Q: The starting design is an antibody Fv against a Nocardioides nitroreductase/quinone reductase family protein.

Target: MAVFGHTPLTRLANRRLTRMVGRGRGPSFIRLLTVTGRRTGRPHTTPVVPVVRGADRWLVAAYGEVGWVRNARAAGVVTLSRGDTAETLRAVEVGPAEAVPVLRAYRALRPAGWVVRSHLAFGPRSSDAEIAAVAARHPVFRLVPR

Starting design: VH: QVQLVQSGAEVKKPGSSVKVSCKASGYTSADDDAHWVRQAPGQGLEWIGYINPNLGMLEYNQKFKDKATITADESTNTAYMELSSLRSEDTAVYYCARGPVILIYWGQGTLVTVSS VL: DIQMTQSPSTLSASVGDRVTITCSASSSIEDVHWYQQKPGKAPKLLIYTTDNLESGVPARFSGSGSGTEFTLTISSLQPDDFATYYCHQTDDDPWTFGQGTKVEVK

Folding the sequences together gives this model.
Amino acid sequence: MAVFGHTPLTRLANRRLTRMVGRGRGPSFIRLLTVTGRRTGRPHTTPVVPVVRGADRWLVAAYGEVGWVRNARAAGVVTLSRGDTAETLRAVEVGPAEAVPVLRAYRALRPAGWVVRSHLAFGPRSSDAEIAAVAARHPVFRLVPR
Amino acid sequence: QVQLVQSGAEVKKPGSSVKVSCKASGYTSADDDAHWVRQAPGQGLEWIGYINPNLGMLEYNQKFKDKATITADESTNTAYMELSSLRSEDTAVYYCARGPVILIYWGQGTLVTVSS
Amino acid sequence: DIQMTQSPSTLSASVGDRVTITCSASSSIEDVHWYQQKPGKAPKLLIYTTDNLESGVPARFSGSGSGTEFTLTISSLQPDDFATYYCHQTDDDPWTFGQGTKVEVK
Repeated sequence: MAVFGHTPLTRLANRRLTRMVGRGRGPSFIRLLTVTGRRTGRPHTTPVVPVVRGADRWLVAAYGEVGWVRNARAAGVVTLSRGDTAETLRAVEVGPAEAVPVLRAYRALRPAGWVVRSHLAFGPRSSDAEIAAVAARHPVFRLVPR
Repeated sequence: QVQLVQSGAEVKKPGSSVKVSCKASGYTSADDDAHWVRQAPGQGLEWIGYINPNLGMLEYNQKFKDKATITADESTNTAYMELSSLRSEDTAVYYCARGPVILIYWGQGTLVTVSS
Repeated sequence: DIQMTQSPSTLSASVGDRVTITCSASSSIEDVHWYQQKPGKAPKLLIYTTDNLESGVPARFSGSGSGTEFTLTISSLQPDDFATYYCHQTDDDPWTFGQGTKVEVK
């Protein structure tokens, strides 16, 4: 999931973040996600904000089924990196029951939470059923060690 | 109709400091950076740095790292730049600008004159 | 640092002329942005990401280029276009401007 959306202007902001995080700079909660392109076979890298709960991590598709989502489904494996550190993980798409608490946590993230909140159609008082309906448009992947 | 209004011109003595303000009004994107750019008399533009408090980002051109301090007050939609240990070569117009990476909205500029 | 060098530094032209300004980067970059500045005024964004025209900018302005070479073109110069033009890169820190091109009356 890109930190910013997918317009020409937001791609410029995402490129800046990608360079910063690749050097180990920029907001500490941002990682680079690298996924093999399903059409090109080449690596595609985008900045993301993982959800961390205990030892578990997830990726949320805040902008819906975009390129990295389709690539992650096809590859099944992704790389998270920042600066000189990198780790390869299995990306397992989860169902609504697991997605609901992850989406709540994602919406509550600081300081990035207000940016992502504007793209998710639920609030802090939304029911689990309402959030489950939102999850249909926003795939969630659990990140698991290989 | 975003408007950026900067504080007025300053005449300062060498060795002093100055703090320039830049207040934004109208709609602004939560993703917008607040940049500072300087232009010495008859010269081109130099990027000083930017702040994005919503993303926790603060970056400086290394040339200005020991000269400029950039801060922001989100409650008043105001960015600040303080220039320290002023010297005559710091005489310039200082602009604030806002936008995601690119400089879409510009303030009117603040002339800082350093003379004895 | 990525150095941005504009050519020419000064250009004399008449209303109706086709004007081309070149911006060269010291190393390969993805995009440049173009700004117009008139005396006593703040710069104004014209073109972002090489070839995207900012809202309210007349269609006679266009941009192109890749790698290390980028151009700004004014297809038919108008009286309002006499100004100084700057290219700007944001690929690497510090973000740098070209030195400017002054377009003046012939």

How does it sit?

A: Every structure and outcome here is a computed prediction, not a measurement. Numbering is sequential along each chain; binder residues are marked VH or VL, and unmarked residues are the target's.

Binder acids meet target arginines: VH Asp33 pairs with Arg16, VL Glu30 and VL Asp31 with Arg15, VL Asp91 with Arg19, and VL Asp92 with Arg23. VH Val101 nestles against Leu12, Ala13 and Arg16, while VH Asp31 and VH Leu55 touch Phe4.

Q: Is VH Asn54→Gly/VH Ile102→Val/VL Asp91→Glu predicted to be a better binder?

A: No, a poorer one in the model, so the start remains the incumbent, our best so far. VH Gly54 gives up Trp114, while VH Val102 still reaches Leu9. The longer VL Glu91 keeps the Arg19 salt bridge but loses the backbone hydrogen bond. Either loss could matter.

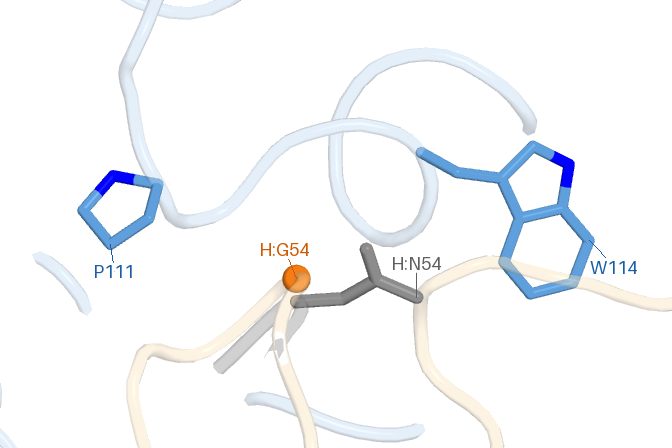
VH Asn54→Gly near Pro111 and Trp114, with the old side chain gray, the new orange and target residues blue. The close-ups each come from a single predicted structure, whose polar contacts are dashed; the text counts only contacts that most of the models share.

Q: Does VH Ala30→Ile/VH Asp31→Tyr/VH Val101→Gly give better computed affinity?

A: No, computed affinity falls. VH Ile30 finds Val115 and VH Tyr31 touches Phe4 and Thr10, but packing against Trp114 goes. VH Gly101 only grazes the helix that valine rested on, probably leaving a gap.

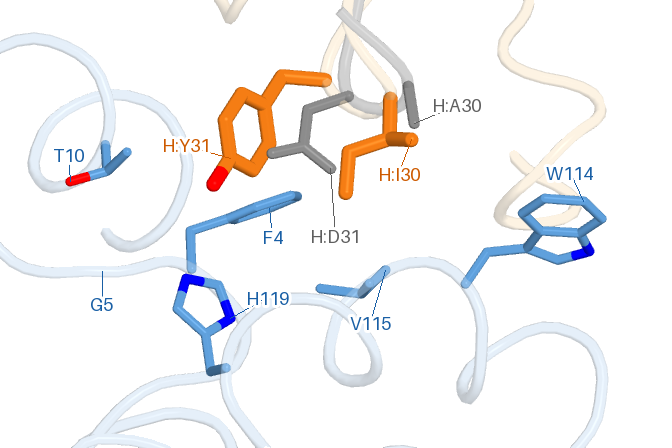
VH Ala30→Ile/VH Asp31→Tyr with Phe4, Thr10, Trp114 and Val115.

Q: Would VH Asp33→Arg/VH Glu59→Met/VL Tyr48→Phe improve on the incumbent?

A: No, a large setback is predicted. The original residues engage Arg16, Met20 and Leu9 respectively, but the variant cannot be placed reliably. Turning Arg16's acidic partner positive plausibly causes repulsion.

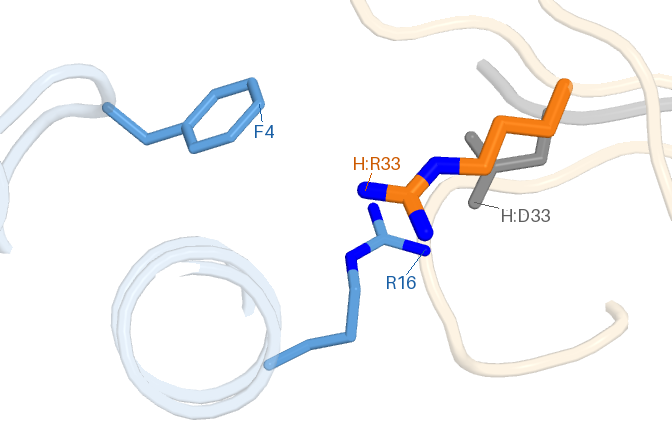
VH Asp33→Arg overlaid on the incumbent's pose, near Phe4 and Arg16.

Q: Does VH Asp31→Tyr/VH Asn54→Pro/VL Tyr48→Phe enhance modelled binding?

A: No, modelled binding is about unchanged, and the incumbent stays. VH Tyr31 leaves Phe4 for Pro111, Trp114 and Val115, hydrogen bonding to Val115's backbone. Losses may offset that: VH Pro54 and VH Ala30 release Trp114, VH Leu55 releases Phe4, and VH Glu59 releases Met20. VL Phe48 keeps Leu9.

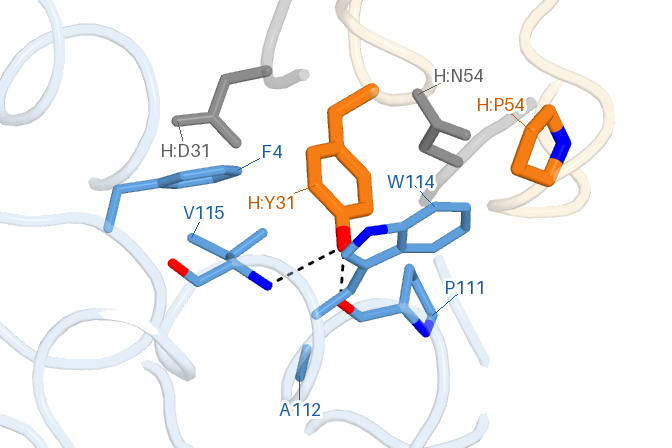
VH Asp31→Tyr/VH Asn54→Pro with Phe4, Pro111, Trp114 and Val115.

Q: Is VH Asp31→Phe/VH Leu55→Phe/VL Asn52→His expected to bind better?

A: Yes, it is the better predicted binder and becomes the incumbent. VH Phe31 offers Phe4 a ring instead of a charge, VH Phe55 adds Pro111 and Val115, and VL His52 makes a new contact with Pro8. Broader nonpolar coverage probably outweighs VH Ala30 losing Trp114, though no single swap can be credited.

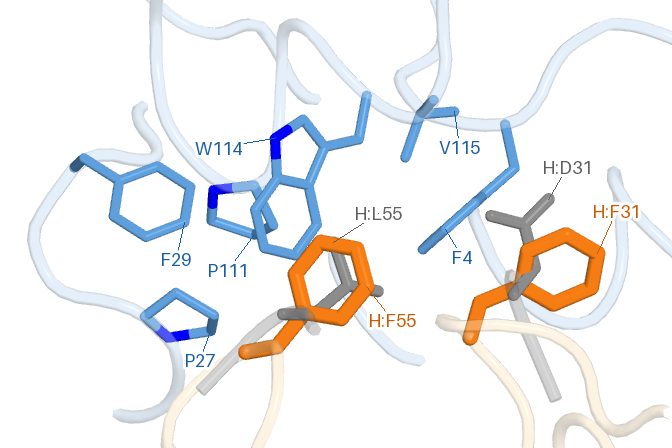
VH Asp31→Phe/VH Leu55→Phe with Phe4, Pro111 and Val115.

Q: Does VH Asn54→Gly/VL Glu30→Asp raise predicted affinity?

A: No, predicted affinity drops. VL Asp30 forms salt bridges with Arg15 and Arg19, where glutamate only leaned on Arg15. However, VL Asp91 loses its backbone hydrogen bond to Arg19, and VH Gly54 loses faint contact with Pro111 and Trp114. The added charge pairs apparently cannot compensate.

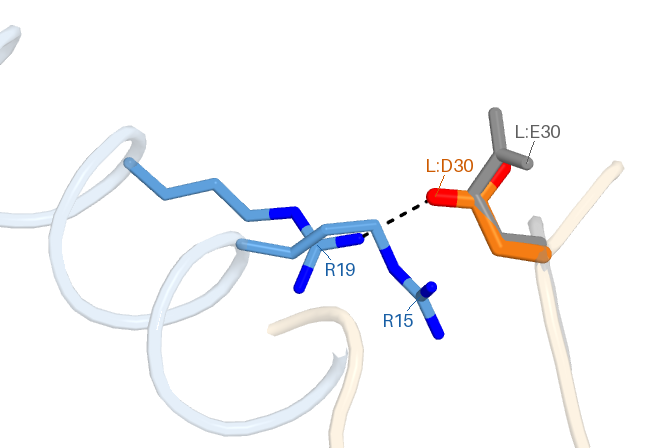
VL Glu30→Asp with Arg15 and Arg19.

Q: Would adopting VH Ala30→Ile/VH Phe31→Tyr/VH Val101→Phe improve our hit?

A: No, it is a major computed setback. VH Ile30 gains Trp114 and VH Tyr31 adds Val115, while VH Phe101 trades Leu12 for Phe4. New salt bridges form, but Arg16 loses its bonds to VH Asp33 and VH Tyr50, and VH Phe55 leaves Phe4. The bulky VH Phe101 may crowd the centre.

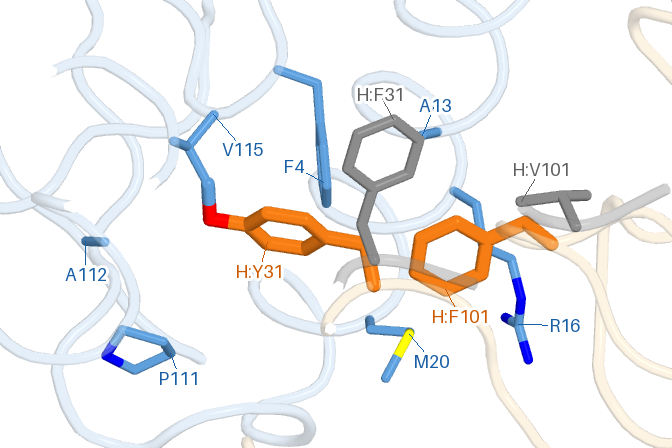
VH Phe31→Tyr/VH Val101→Phe with Phe4, Ala13, Arg16 and Val115.

Q: Does VL Asp91→Ile/VL Trp95→Arg enhance predicted binding?

A: Yes, predicted binding strengthens, making this the incumbent. VL Ile91 exchanges the Arg19 hydrogen bond for packing along Arg15, Arg16 and Arg19, whose stems are nonpolar. VL Arg95 lies against Arg16 as tryptophan did, bringing like charges close, while Arg16 switches from VH Asp33 to VL Asp93. The contacts explain this gain only partly.

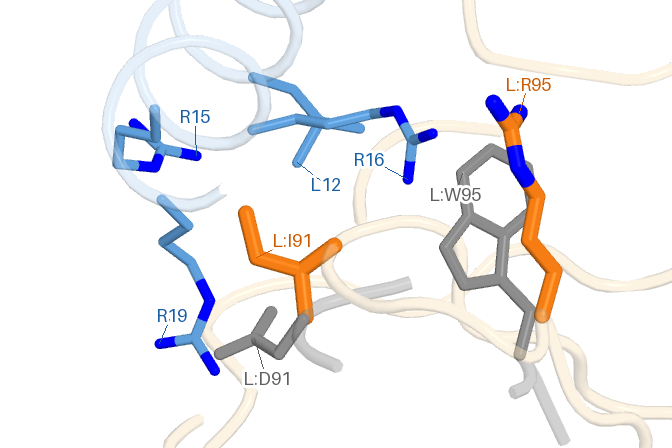
VL Asp91→Ile/VL Trp95→Arg with Arg15, Arg16 and Arg19.

Q: Is VH Phe31→Trp/VL Asp31→Glu/VL Thr90→Trp a better binder in the model?

A: No, it is predicted to be far poorer. VH Trp31 keeps Phe4 but drops Val115. VL Glu31 retains the Arg15 salt bridge, and both it and VL Trp90 press on Leu12, which threonine only brushed. All three side chains grow, so crowding is possible, but the contacts show no clear cause.

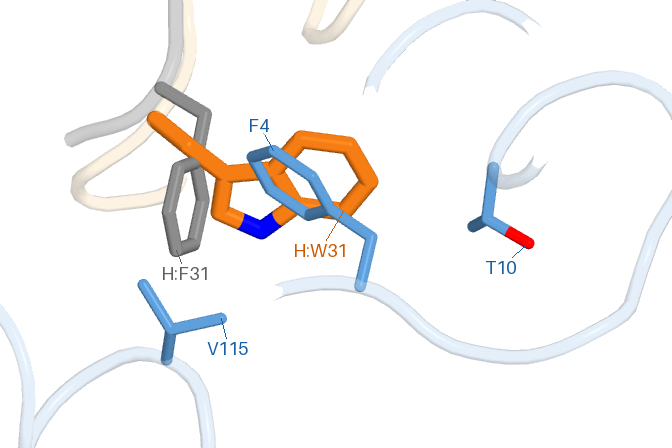
VH Phe31→Trp with Phe4, Thr10 and Val115.

Q: Does VH Ala30→Ile/VH Val101→Gly/VL Arg95→Ser give better expected affinity?

A: No, expected affinity is much poorer, with no trustworthy placement. Glycine removes the side chain covering Leu12 and Ala13, and serine may fall short of Arg16. VH Ala30 only skims Trp114, so the two truncations seem likelier causes.

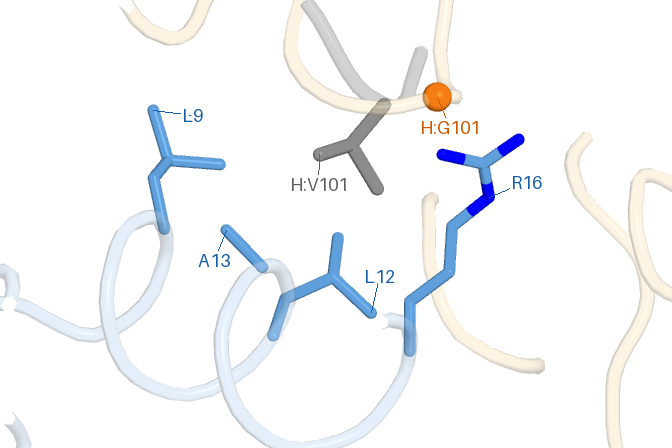
VH Val101→Gly with Leu9, Leu12, Ala13 and Arg16.

Q: Would VH Tyr50→Leu/VH Val101→Ile/VL Asp93→Pro be an improvement?

A: No, the model shows a severe setback and leaves the geometry uncertain. Leucine cannot supply VH Tyr50's hydrogen bond to Arg16, nor proline VL Asp93's salt bridge. Stranding that arginine could explain it; isoleucine's own effect beside Leu12 and Ala13 is unknown.

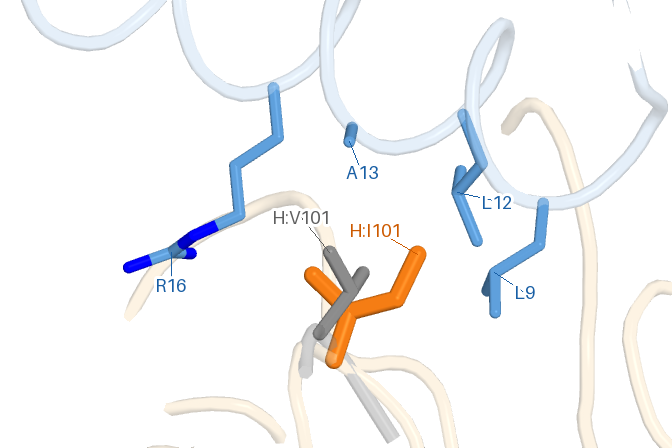
VH Val101→Ile overlaid on the incumbent's pose, near Leu12, Ala13 and Arg16.

Q: Does VH Phe55→Ser/VL Asp31→Gln/VL Asp93→Trp enhance computed binding?

A: No, computed binding weakens sharply, and no dependable arrangement emerges. The swaps remove a ring touching Pro111 and the acids paired with Arg15 and Arg16, probably costing both packing and charge attraction.

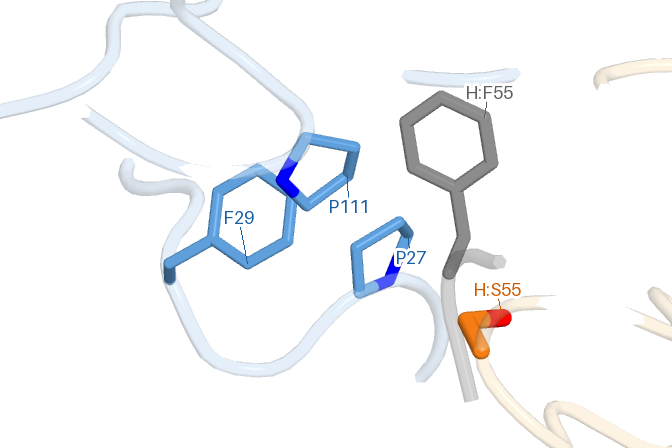
VH Phe55→Ser overlaid on the incumbent's pose, near target Pro27, Phe29 and Pro111.

Q: Is VH Ser29→Phe/VL Ile91→Asp/VL Arg95→Tyr predicted to bind better?

A: Yes, it is the better modelled binder and takes over as incumbent. The restored VL Asp91 pairs with Arg15 and regains its backbone hydrogen bond to Arg19. VL Tyr95 makes only light contact but removes the positive charge beside Arg16, which returns from VL Asp93 to VH Asp33. VH Phe55 recovers Phe4. Better charge matching may be responsible, though VH Phe29, like serine making no lasting contact, could act indirectly.

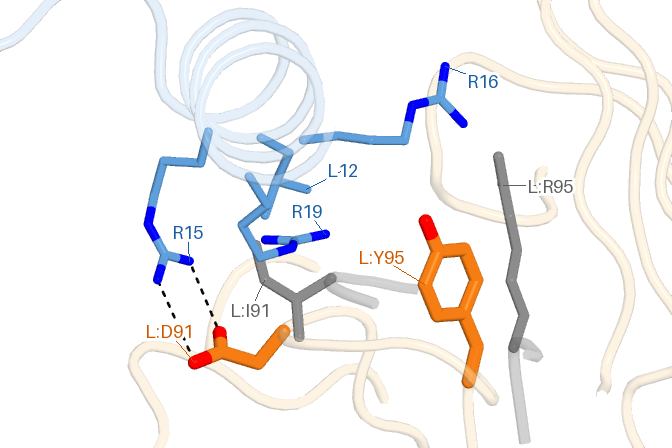
VL Ile91→Asp/VL Arg95→Tyr with Arg15, Arg16 and Arg19.

Q: Does VH Asn54→Arg/VH Met57→Val/VL His52→Ile raise modelled affinity?

A: No, modelled affinity is far lower, and the new contacts are unresolved. Valine may not span Met20 and Pro27 as methionine does, arginine near Pro111 adds positive charge against an arginine-rich target, and isoleucine may fit Pro8 less well than histidine.

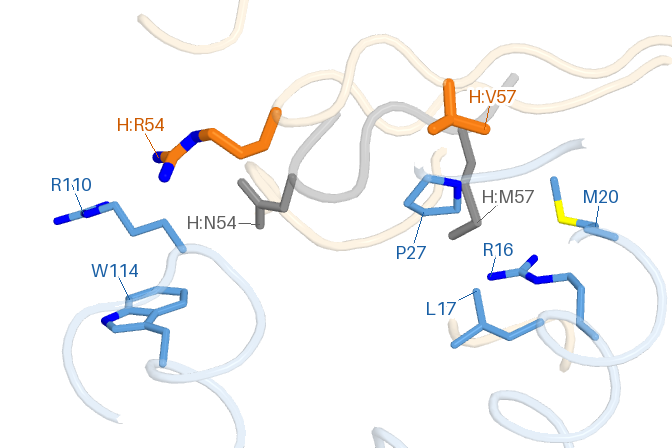
VH Asn54→Arg/VH Met57→Val overlaid on the incumbent's pose, near Met20, Pro27, Arg110 and Trp114.

Q: Which design comes out best?

A: The one carrying VH Ser29→Phe/VH Asp31→Phe/VH Leu55→Phe/VL Asn52→His/VL Trp95→Tyr. It is predicted to bind far better than the start, with a confidently modelled interface.

Final design: VH: QVQLVQSGAEVKKPGSSVKVSCKASGYTFAFDDAHWVRQAPGQGLEWIGYINPNFGMLEYNQKFKDKATITADESTNTAYMELSSLRSEDTAVYYCARGPVILIYWGQGTLVTVSS VL: DIQMTQSPSTLSASVGDRVTITCSASSSIEDVHWYQQKPGKAPKLLIYTTDHLESGVPARFSGSGSGTEFTLTISSLQPDDFATYYCHQTDDDPYTFGQGTKVEVK

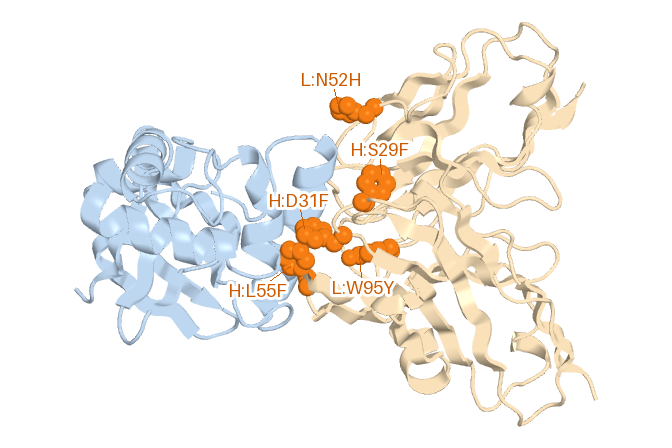
The final complex, target pale blue and binder pale orange, with side chains changed from the start as orange spheres.

Q: What does this target want from a binder?

A: The predictions favor acids facing its arginines. In the final design, VH Asp33 meets Arg16, VH Glu59 meets Arg25, VL Asp31 meets Arg11, VL Asp92 meets Arg23, and VL Asp91 meets Arg15 while hydrogen bonding to Arg19.

They also favor well-sized packing groups: compact VH Val101 against Leu12 and Ala13, VH Pro100 and VH Ile102 on Leu9, aromatic VH Phe31 and VH Phe55 around Phe4 and Val115, flexible VH Met57 across Met20 and Pro27, and the VL His52 ring on Pro8.

They disfavor variants that strip Arg16 of its partners, replace VH Val101, put glycine at VH position 54, or add bulk near Leu12. Because every variant combines swaps, these preferences remain inferences, and extra contacts alone do not ensure better predicted binding.